# Designing a minibinder for a bacterial phosphatidylinositol kinase

This site on a bacterial phosphatidylinositol kinase is made mostly of loops, with a few short stretches of strand. Prolines and aromatic rings lie among charged side chains, so a binder has to cover nonpolar surface while giving polar groups a substitute for the water it displaces.

Target sequence: MPTDAPAPPDPATGDGAPSPFRARGPIDDATAVEVLAAGRLEVLGRMPWTSNATFLVDVTPPDDGPLPLIQGVYKPGRGERPLHDFPPGLYRREAAAWELANLLGWGLVPPTIVRDGPFGEGSVQLYVPCDYEEHYFTLHHDPDRVADLRRLAAFDLVANNADRKAGHVLAGLDGHLWAIDNALCFHHQFKVRTVVWDFAGDPLGDDLAGDLGRLLSDGLSDGLADLLDPFERDAVVTRARAVLDAGELPADPSGRRVPWPLV

Starting minibinder, 87 residues: RRRRRGDDDDDYFDRMWKLVKALKKLMEKYGIDPDDKEAFKKAIKELEESGNEEEAEILKKFLRYADYIPLPIIDTPEEIEEWLDRR

Structure prediction before any mutation:
Amino acid sequence: MPTDAPAPPDPATGDGAPSPFRARGPIDDATAVEVLAAGRLEVLGRMPWTSNATFLVDVTPPDDGPLPLIQGVYKPGRGERPLHDFPPGLYRREAAAWELANLLGWGLVPPTIVRDGPFGEGSVQLYVPCDYEEHYFTLHHDPDRVADLRRLAAFDLVANNADRKAGHVLAGLDGHLWAIDNALCFHHQFKVRTVVWDFAGDPLGDDLAGDLGRLLSDGLSDGLADLLDPFERDAVVTRARAVLDAGELPADPSGRRVPWPLV
Amino acid sequence: RRRRRGDDDDDYFDRMWKLVKALKKLMEKYGIDPDDKEAFKKAIKELEESGNEEEAEILKKFLRYADYIPLPIIDTPEEIEEWLDRR
């Protein structure tokens, strides 16, 4: 941001300045959602090259409970750049991605909610410590990650993710696989662009088929449905049915349904 | 391939913070606008051509991974508001 640092370097950022990054213990999704929803946000940092304004925040829980302080990734709707193909409110799609992953039981997306923040309504997603040197292309050959990567392949199809870059696949420091930057999901027209094609044509398997079957039988959760319009809701169900009916992980015969750049 | 062990979390965050501080010093030293990704790439190329490999590597690390590694906020709230309004 060329606010053109209007002052000389601040001594508070020198060698003695405290780190804005905070280690935390393990946290489950329900606890994270509670803190994200109730906590006071304080902006600590900004990711410099994101298309939509993206901030690191402290999320301080109410004093009267056992909830931990956590950090979040805050994307205010106000900071979005307009897109030709998507309406404003991309931050709602970030939360919808978490709602879909949660509904499927896949745990691929860090907990993400919509709430008010210092720069208006936006999404706040649990910040997950990760090995930033890893991404899909460094991870996809690991046999210990095959189950999660197959879920991600299906997820990108069902969510209609138009921009799954390799750098959106994170290796958490605890071994958890995370998928972030889900803002370009849930368009009612098919727009999939993903790097996750290494499992194309593989049999779906009982676990994925069971999960998709349960989604189709139970329908969308209120949390997911409330974030989508009726056409977007119908399209999620249609894509999930198509994957289940095909019995195999999706393929792209054209070879052109990839994001640019790939990483 | 082995994931990093969880008992290394504090060491990881210390290393990340050192990287962020080193990056900030380099951006100030060479007048690199952190919001202009192309100027950043140009600076890397110039540093490599002048034999400043260690500095170039610091910038290349951040270029590869910056979508999830924040720069600390030093702007006033008013400056952030103006930046948001200009986007």
């Amino acid at each position: 941001m060329p606010t053109d640092a209007p002052a000389p370097p601040d001594p508070a950022t020198g060698d003695g300045a405290p780190s804005p990054f905070r280690a935390r213990g393990p946290i489950d999704d329900a606890t994270a959602v509670e803190v994200l929803a109730a906590g006071r946000l304080e902006v600590l940092g900004r990711m410099p090259w994101t298309s939509n304004a993206t901030f690191l925040v402290d999320v301080t829980p109410p004093d009267d409970g056992p909830l931990p302080l956590i950090q979040g990734v805050y994307k205010p709707g106000r900071g979005e750049r307009p897109l030709h193909d998507f309406p404003p409110g991309l931050y709602r799609r970030e939360a919808a991605a978490w709602e879909l992953a949660n509904l499927l039981g896949w745990g691929l997306v860090p907990p993400t909610i919509v709430r008010d923040g210092p720069f208006g309504e936006g999404s706040v997603q649990l910040y997950v410590p990760c090995d930033y040197e890893e991404h899909y292309f460094t991870l996809h050959h690991d046999p210990d990650r095959v189950a999660d990567l197959r879920r991600l392949a299906a997820f990108d199809l069902v969510a209609n993710n138009a921009d799954r870059k390799a750098g959106h696949v994170l290796a958490g420091l605890d071994g958890h696989l995370w998928a972030i930057d889900n803002a370009l999901c849930f368009h009612h027209q098919f727009k999939v662009r993903t790097v996750v094609w290494d499992f194309a044509g593989d049999p779906l398997g009982d676990d994925l088929a069971g999960d998709l079957g349960r989604l189709l039988s139970d329908g969308l959760s209120d949390g997911l449905a409330d974030l989508l319009d009726p056409f977007e809701r119908d399209a999620v169900v249609t894509r999930a049915r198509a994957v289940l009916d095909a019995g195999e992980l999706p393929a792209d015969p054209s070879g052109r349904r990839v994001p640019w750049p790939l990483v | 391939r082995r994931r990093r062990r969880g008992d290394d979390d504090d060491d990881y965050f210390d290393r990340m913070w050192k990287l962020v501080k080193a990056l900030k010093k380099l951006m100030e030293k060479y007048g690199i606008d952190p919001d202009d990704k192309e100027a950043f790439k140009k600076a890397i190329k110039e540093l490599e051509e002048s034999g400043n490999e260690e500095e170039a590597e610091i910038l290349k690390k951040f270029l590869r991974y910056a979508d999830y590694i924040p720069l600390p906020i030093i702007d006033t709230p008013e400056e952030i508001e103006e930046w948001l309004d200009r986007r």

All structures and binding outcomes here were computed, and none came from an assay. Each mutant was made from and compared with the best design up to that point, called the reference. Mutations always refer to the binder.

Mutant 1. K61Y replaced a helix 3 lysine that had no lasting contact with the target. After the mutation, predicted affinity was higher, and this mutant became the reference. The binder shifted, and the tyrosine lay along target P6, A7, P8 and P9, hydrogen bonding to the backbone of P6. Aromatic rings stack well against prolines, which probably helped, although a new salt bridge between binder K18 and target D10 may also have contributed.

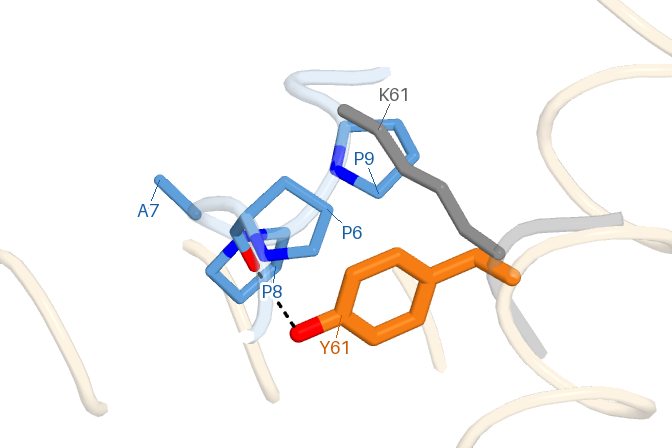
K61Y beside target P6, A7, P8 and P9 (blue), with the old side chain gray, the new one orange and the old binder laid onto the new pose. In every panel, a dashed line is a polar contact in that particular model; the discussion ignores those that don't recur across predictions.

Mutant 2. F13L+Y61F changed a helix 1 phenylalanine that touched target F21 and P129, and the tyrosine lying along target P6 to P9. The pair was predicted to be detrimental to binding and was dropped. The leucine kept both partners and added target R22, A23 and L173. Binder F61 met target P8, P9 and Y132 but had no hydroxyl to bond to P6, a plausible cost that this mutant alone could not establish.

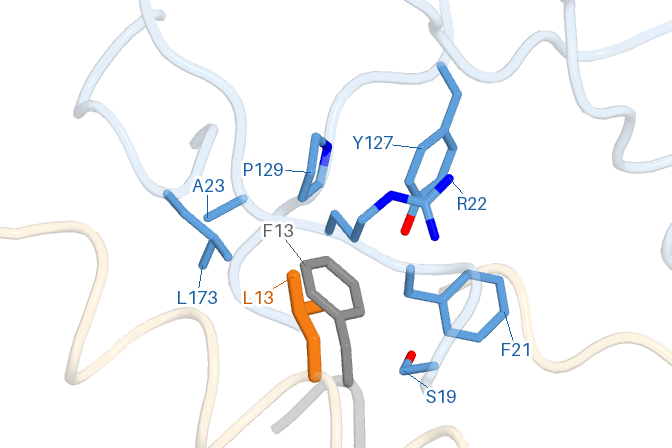
F13L with target F21, R22, A23, P129 and L173.

Mutant 3. F13L alone replaced the ring that rested against target F21 and P129. In the model, it appeared to leave the binder about as good as before, and the reference stayed. The leucine touched target F21 and R22, apparently an adequate hydrophobic substitute. This pointed to Y61F as the liability in the previous mutant.

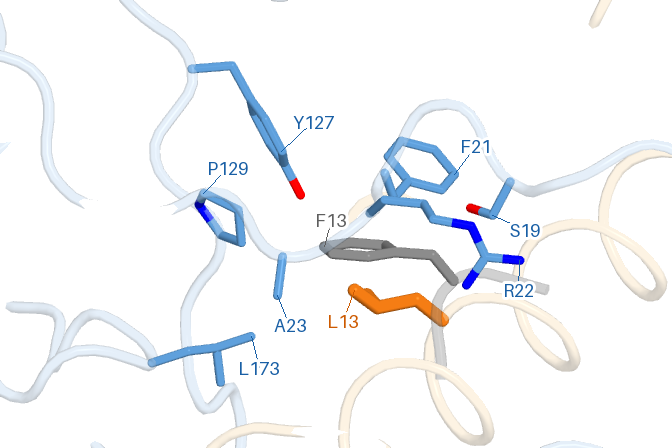
F13L with target F21, R22 and P129 among the surrounding residues.

Mutant 4. I80A shortened a helix 4 isoleucine seated against target F55 and F119. The prediction amounted to a setback, and the isoleucine was retained. Alanine still reached both rings, but a lone methyl group probably filled the space beside them less well. Keeping the same neighbours need not mean burying the same surface.

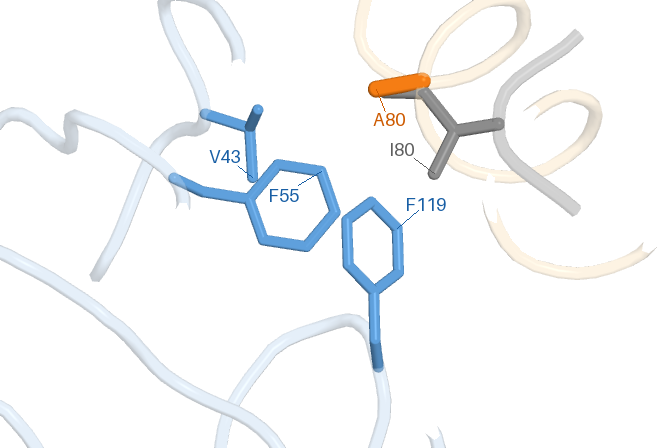
I80A with target V43, F55 and F119.

Mutant 5. K25R exchanged a helix 1 lysine that only grazed target T13. It behaved in the model as a compromised binder and was set aside. Arginine preserved the charge but found no stable partner. Binder D9 and Y68 lost touch with target L173 and P2, respectively, yet the local contacts offered no clear explanation.

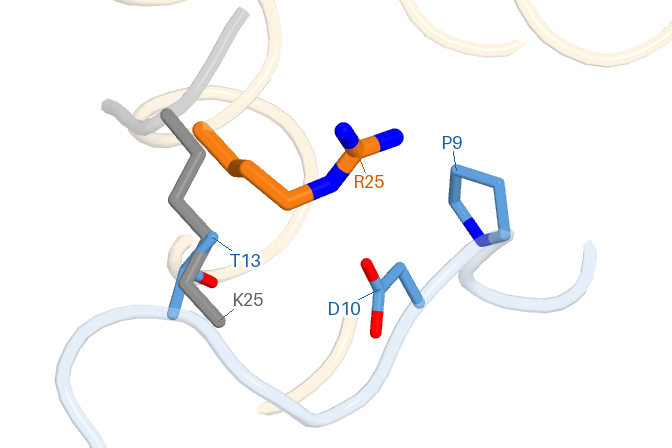
K25R near target P9, D10 and T13, with the old binder laid onto the new pose.

Mutant 6. K18E+W83Y altered a helix 1 lysine that paired with target D10 and touched P11, and a helix 4 tryptophan that covered target R46, A53 and F55. Predicted affinity stood below that of the reference, which was kept. In a shifted pose, the glutamate had lost the salt bridge and merely brushed target P8 and P9, while the smaller tyrosine no longer reached F55. Either the charge reversal or the reduced aromatic surface could have been responsible.

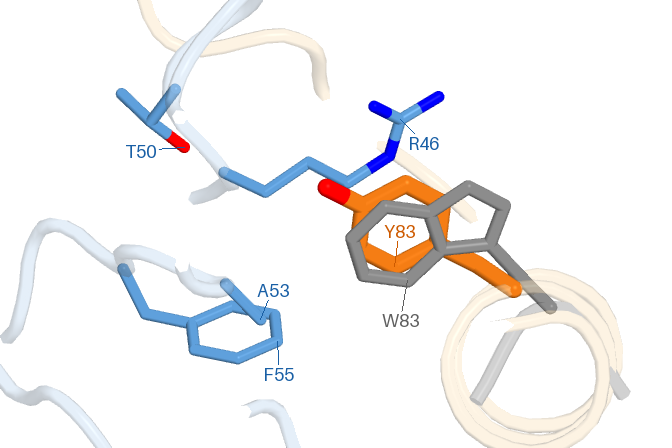
W83Y with target R46, T50, A53 and F55.

Mutant 7. L71H replaced a loop leucine in light contact with target M47 and P48. Afterwards, computed affinity was far lower, so the leucine stayed. Histidine made similarly faint contacts with target R46, M47 and P48, which did little to explain so large a loss. The more polar ring may have disturbed the loop and the seating of the binder, since the bond from binder Y61 to target P6 also vanished.

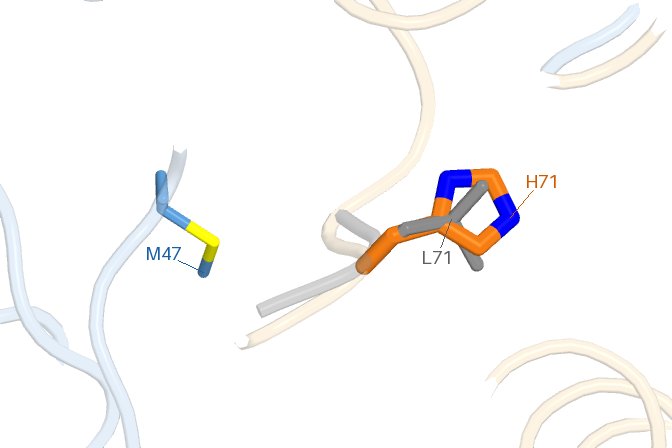
L71H next to target M47.

Mutant 8. R87Y changed the terminal arginine, which hydrogen bonded to the backbone of target S51 and G79 and leaned on A53. The mutation was predicted to be strongly detrimental and was discarded. Tyrosine touched only target G79 and made neither bond. Arginine offers several hydrogen bond donors on a flexible arm, which probably suited it to bridging two target loops.

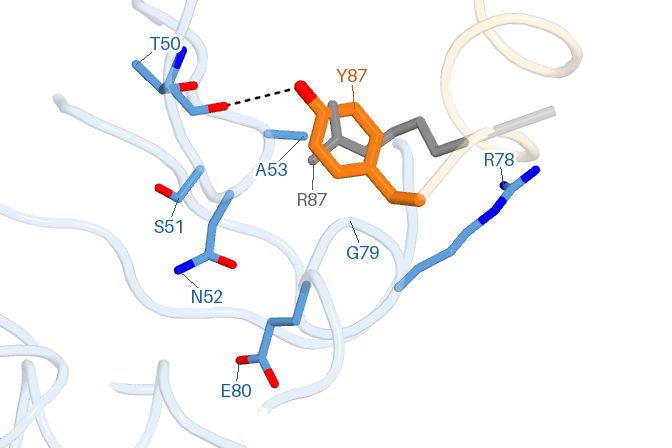
R87Y with target S51, N52, A53, R78 and G79.

Mutant 9. F13L+E57D combined the substitution beside target F21 and P129 with shortening of a helix 3 glutamate that skimmed target P9. In the model, the pair appeared to leave the binder worse at binding, and it was not kept. The leucine met target F21, R22, A23 and L173, the aspartate remained marginal, and binder Y61 lost its hold on target P6 and A7. Because F13L alone had been neutral, suspicion fell on E57D or the combination, perhaps because aspartate favors helices less than glutamate does.

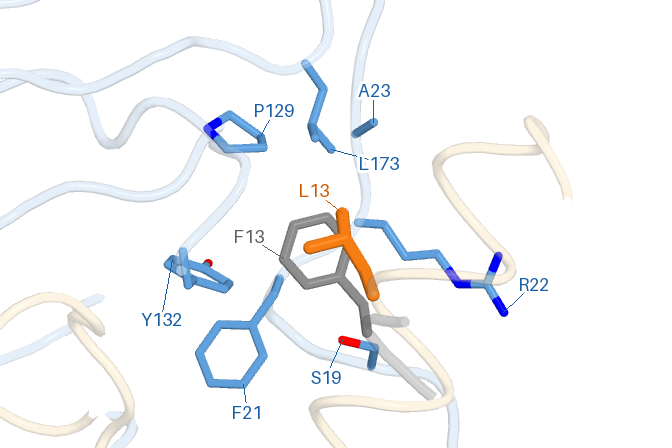
F13L with target F21, R22, A23, Y132 and L173.

Mutant 10. F62A+W83Y changed a helix 3 phenylalanine lying against target P48 and W49, and the tryptophan over target R46, A53 and F55. The computed result was a setback, leaving the reference in place. Alanine scarcely reached target W49, and tyrosine again missed F55. Lost aromatic packing probably outweighed the extra contacts made by binder R87, though the cost could not be assigned to either mutation.

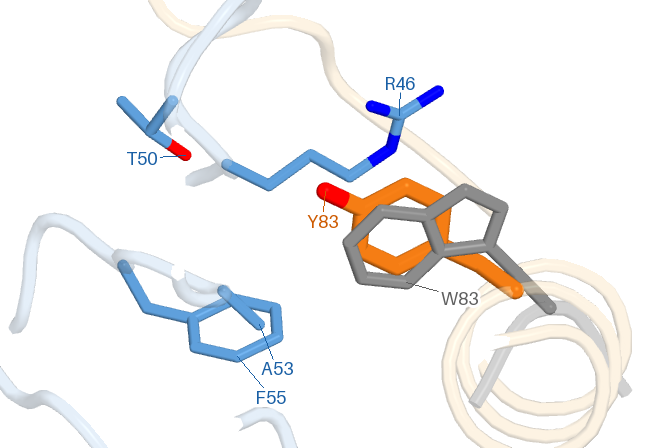
W83Y beside target R46, T50, A53 and F55.

Mutant 11. I73P replaced a loop isoleucine that touched target R46 and P48 and shared a backbone-to-backbone hydrogen bond with R46. It behaved in the prediction as a severely compromised binder and was rejected. The pose moved, the bond disappeared, and proline contacted only target L44. Proline lacks an amide hydrogen and restricts backbone angles, either of which could have prevented pairing with the target strand.

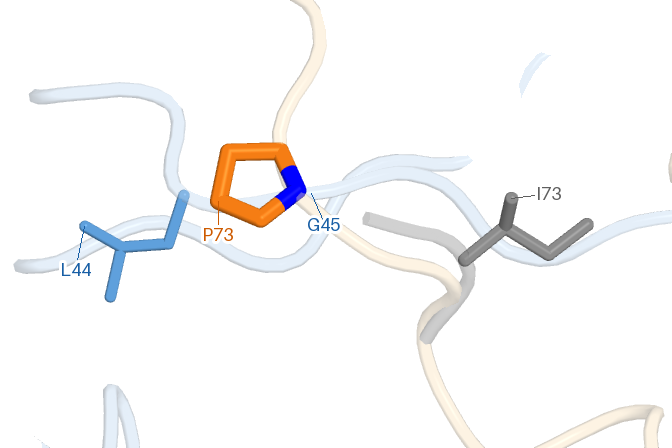
I73P near target L44 and G45, with the old binder laid onto the new pose.

Mutant 12. R5Q+D85G changed a loop arginine with no persistent target contact and a helix 4 aspartate that formed a salt bridge with target R78. Modelled affinity stood far below that of the reference, and neither mutation was kept. Neither new residue engaged the target steadily. The broken salt bridge and glycine's tendency to loosen helices made D85G the likelier cause, but it was not tested alone.

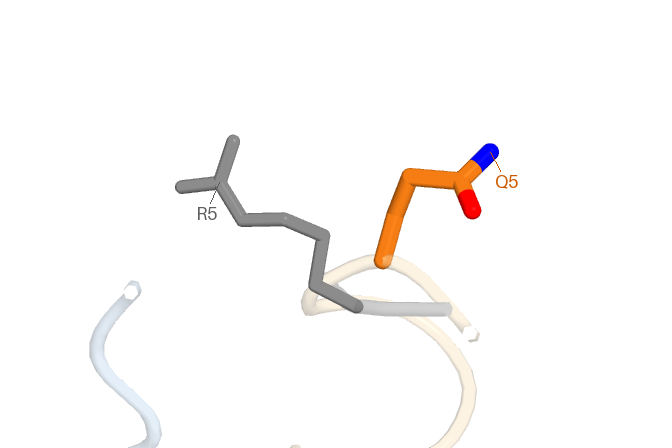
R5Q, with the old binder laid onto the new pose and no target residue close enough to draw.

Mutant 13. D9V+L19F changed two helix 1 residues, an aspartate against target L173 and a leucine against target P9. After these mutations, predicted affinity was higher, and the mutant became the reference. Valine kept the L173 contact, phenylalanine spanned target P8 and P9, and binder Y12 gained target A7. A nonpolar partner for leucine and a broader ring over the prolines were both plausible benefits, and their shares could not be separated.

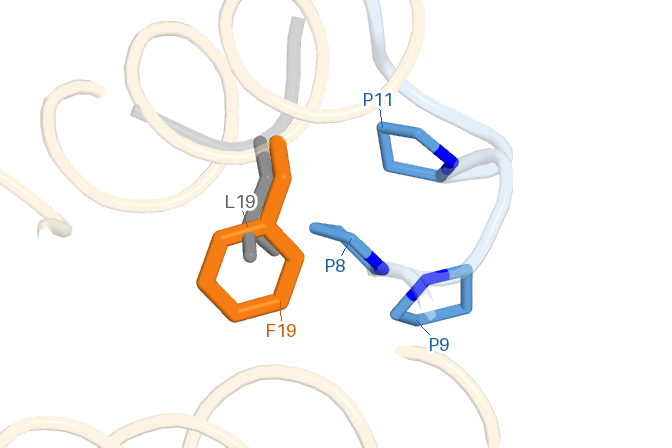
L19F with target P8, P9 and P11.

Mutant 14. M16K+W83Y replaced a helix 1 methionine touching target P8 and the tryptophan contacting target R46, A53 and F55. Relative to the new reference, the pair was predicted to be highly detrimental, and it was dropped. Lysine sat against target F21 instead of P8, possibly placing a charge in nonpolar surroundings, and tyrosine once more lost F55. Every mutant containing W83Y had fared worse, but each carried a second mutation.

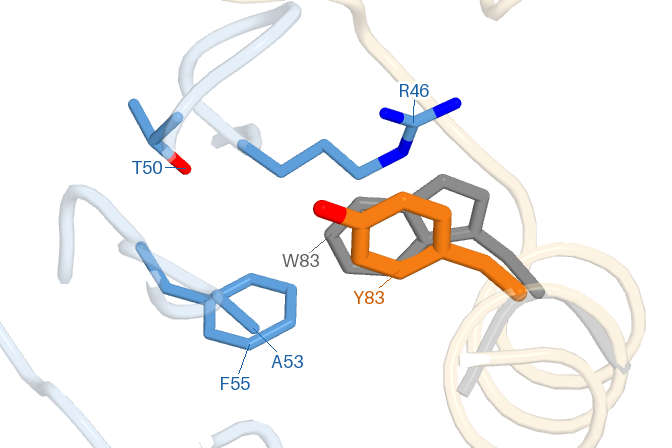
W83Y among target R46, T50, A53 and F55.

The best design overall was mutant 13, which carried D9V+L19F+K61Y. It was predicted to bind far better than the starting design, and its interface was modelled with confidence.

Final sequence: RRRRRGDDVDDYFDRMWKFVKALKKLMEKYGIDPDDKEAFKKAIKELEESGNEEEAEILKYFLRYADYIPLPIIDTPEEIEEWLDRR

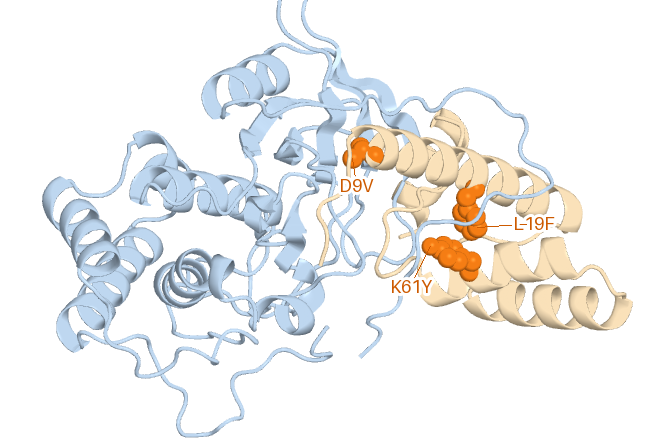
The whole final complex, with the target pale blue, the binder pale orange and the side chains changed by D9V+L19F+K61Y as orange spheres.

Taken together, the predictions favored aromatic rings against the target's proline-rich stretch from P6 to P9. The clearest case was tyrosine at binder position 61, which supplied both a ring and a hydrogen bond to the target backbone. Phenylalanine at 19 on the same stretch and valine at 9 against target L173 were favored as a pair. Binder position 13 accepted either phenylalanine or leucine beside target F21.

Elsewhere, the predictions favored keeping binder L71, the backbone pairing of binder I73 with target R46, the nonpolar bulk of binder I80 against target F55 and F119, and the donors of binder R87 for target S51 and G79. Less direct evidence from double mutants supported large aromatics at binder positions 62 and 83, methionine at 16, and the salt bridges from binder K18 and D85 to target D10 and R78. They argued against shrinking nonpolar anchors, removing polar partners or putting proline at the strand pairing, and showed that even a conservative exchange at the rim, such as K25R, could carry a predicted cost.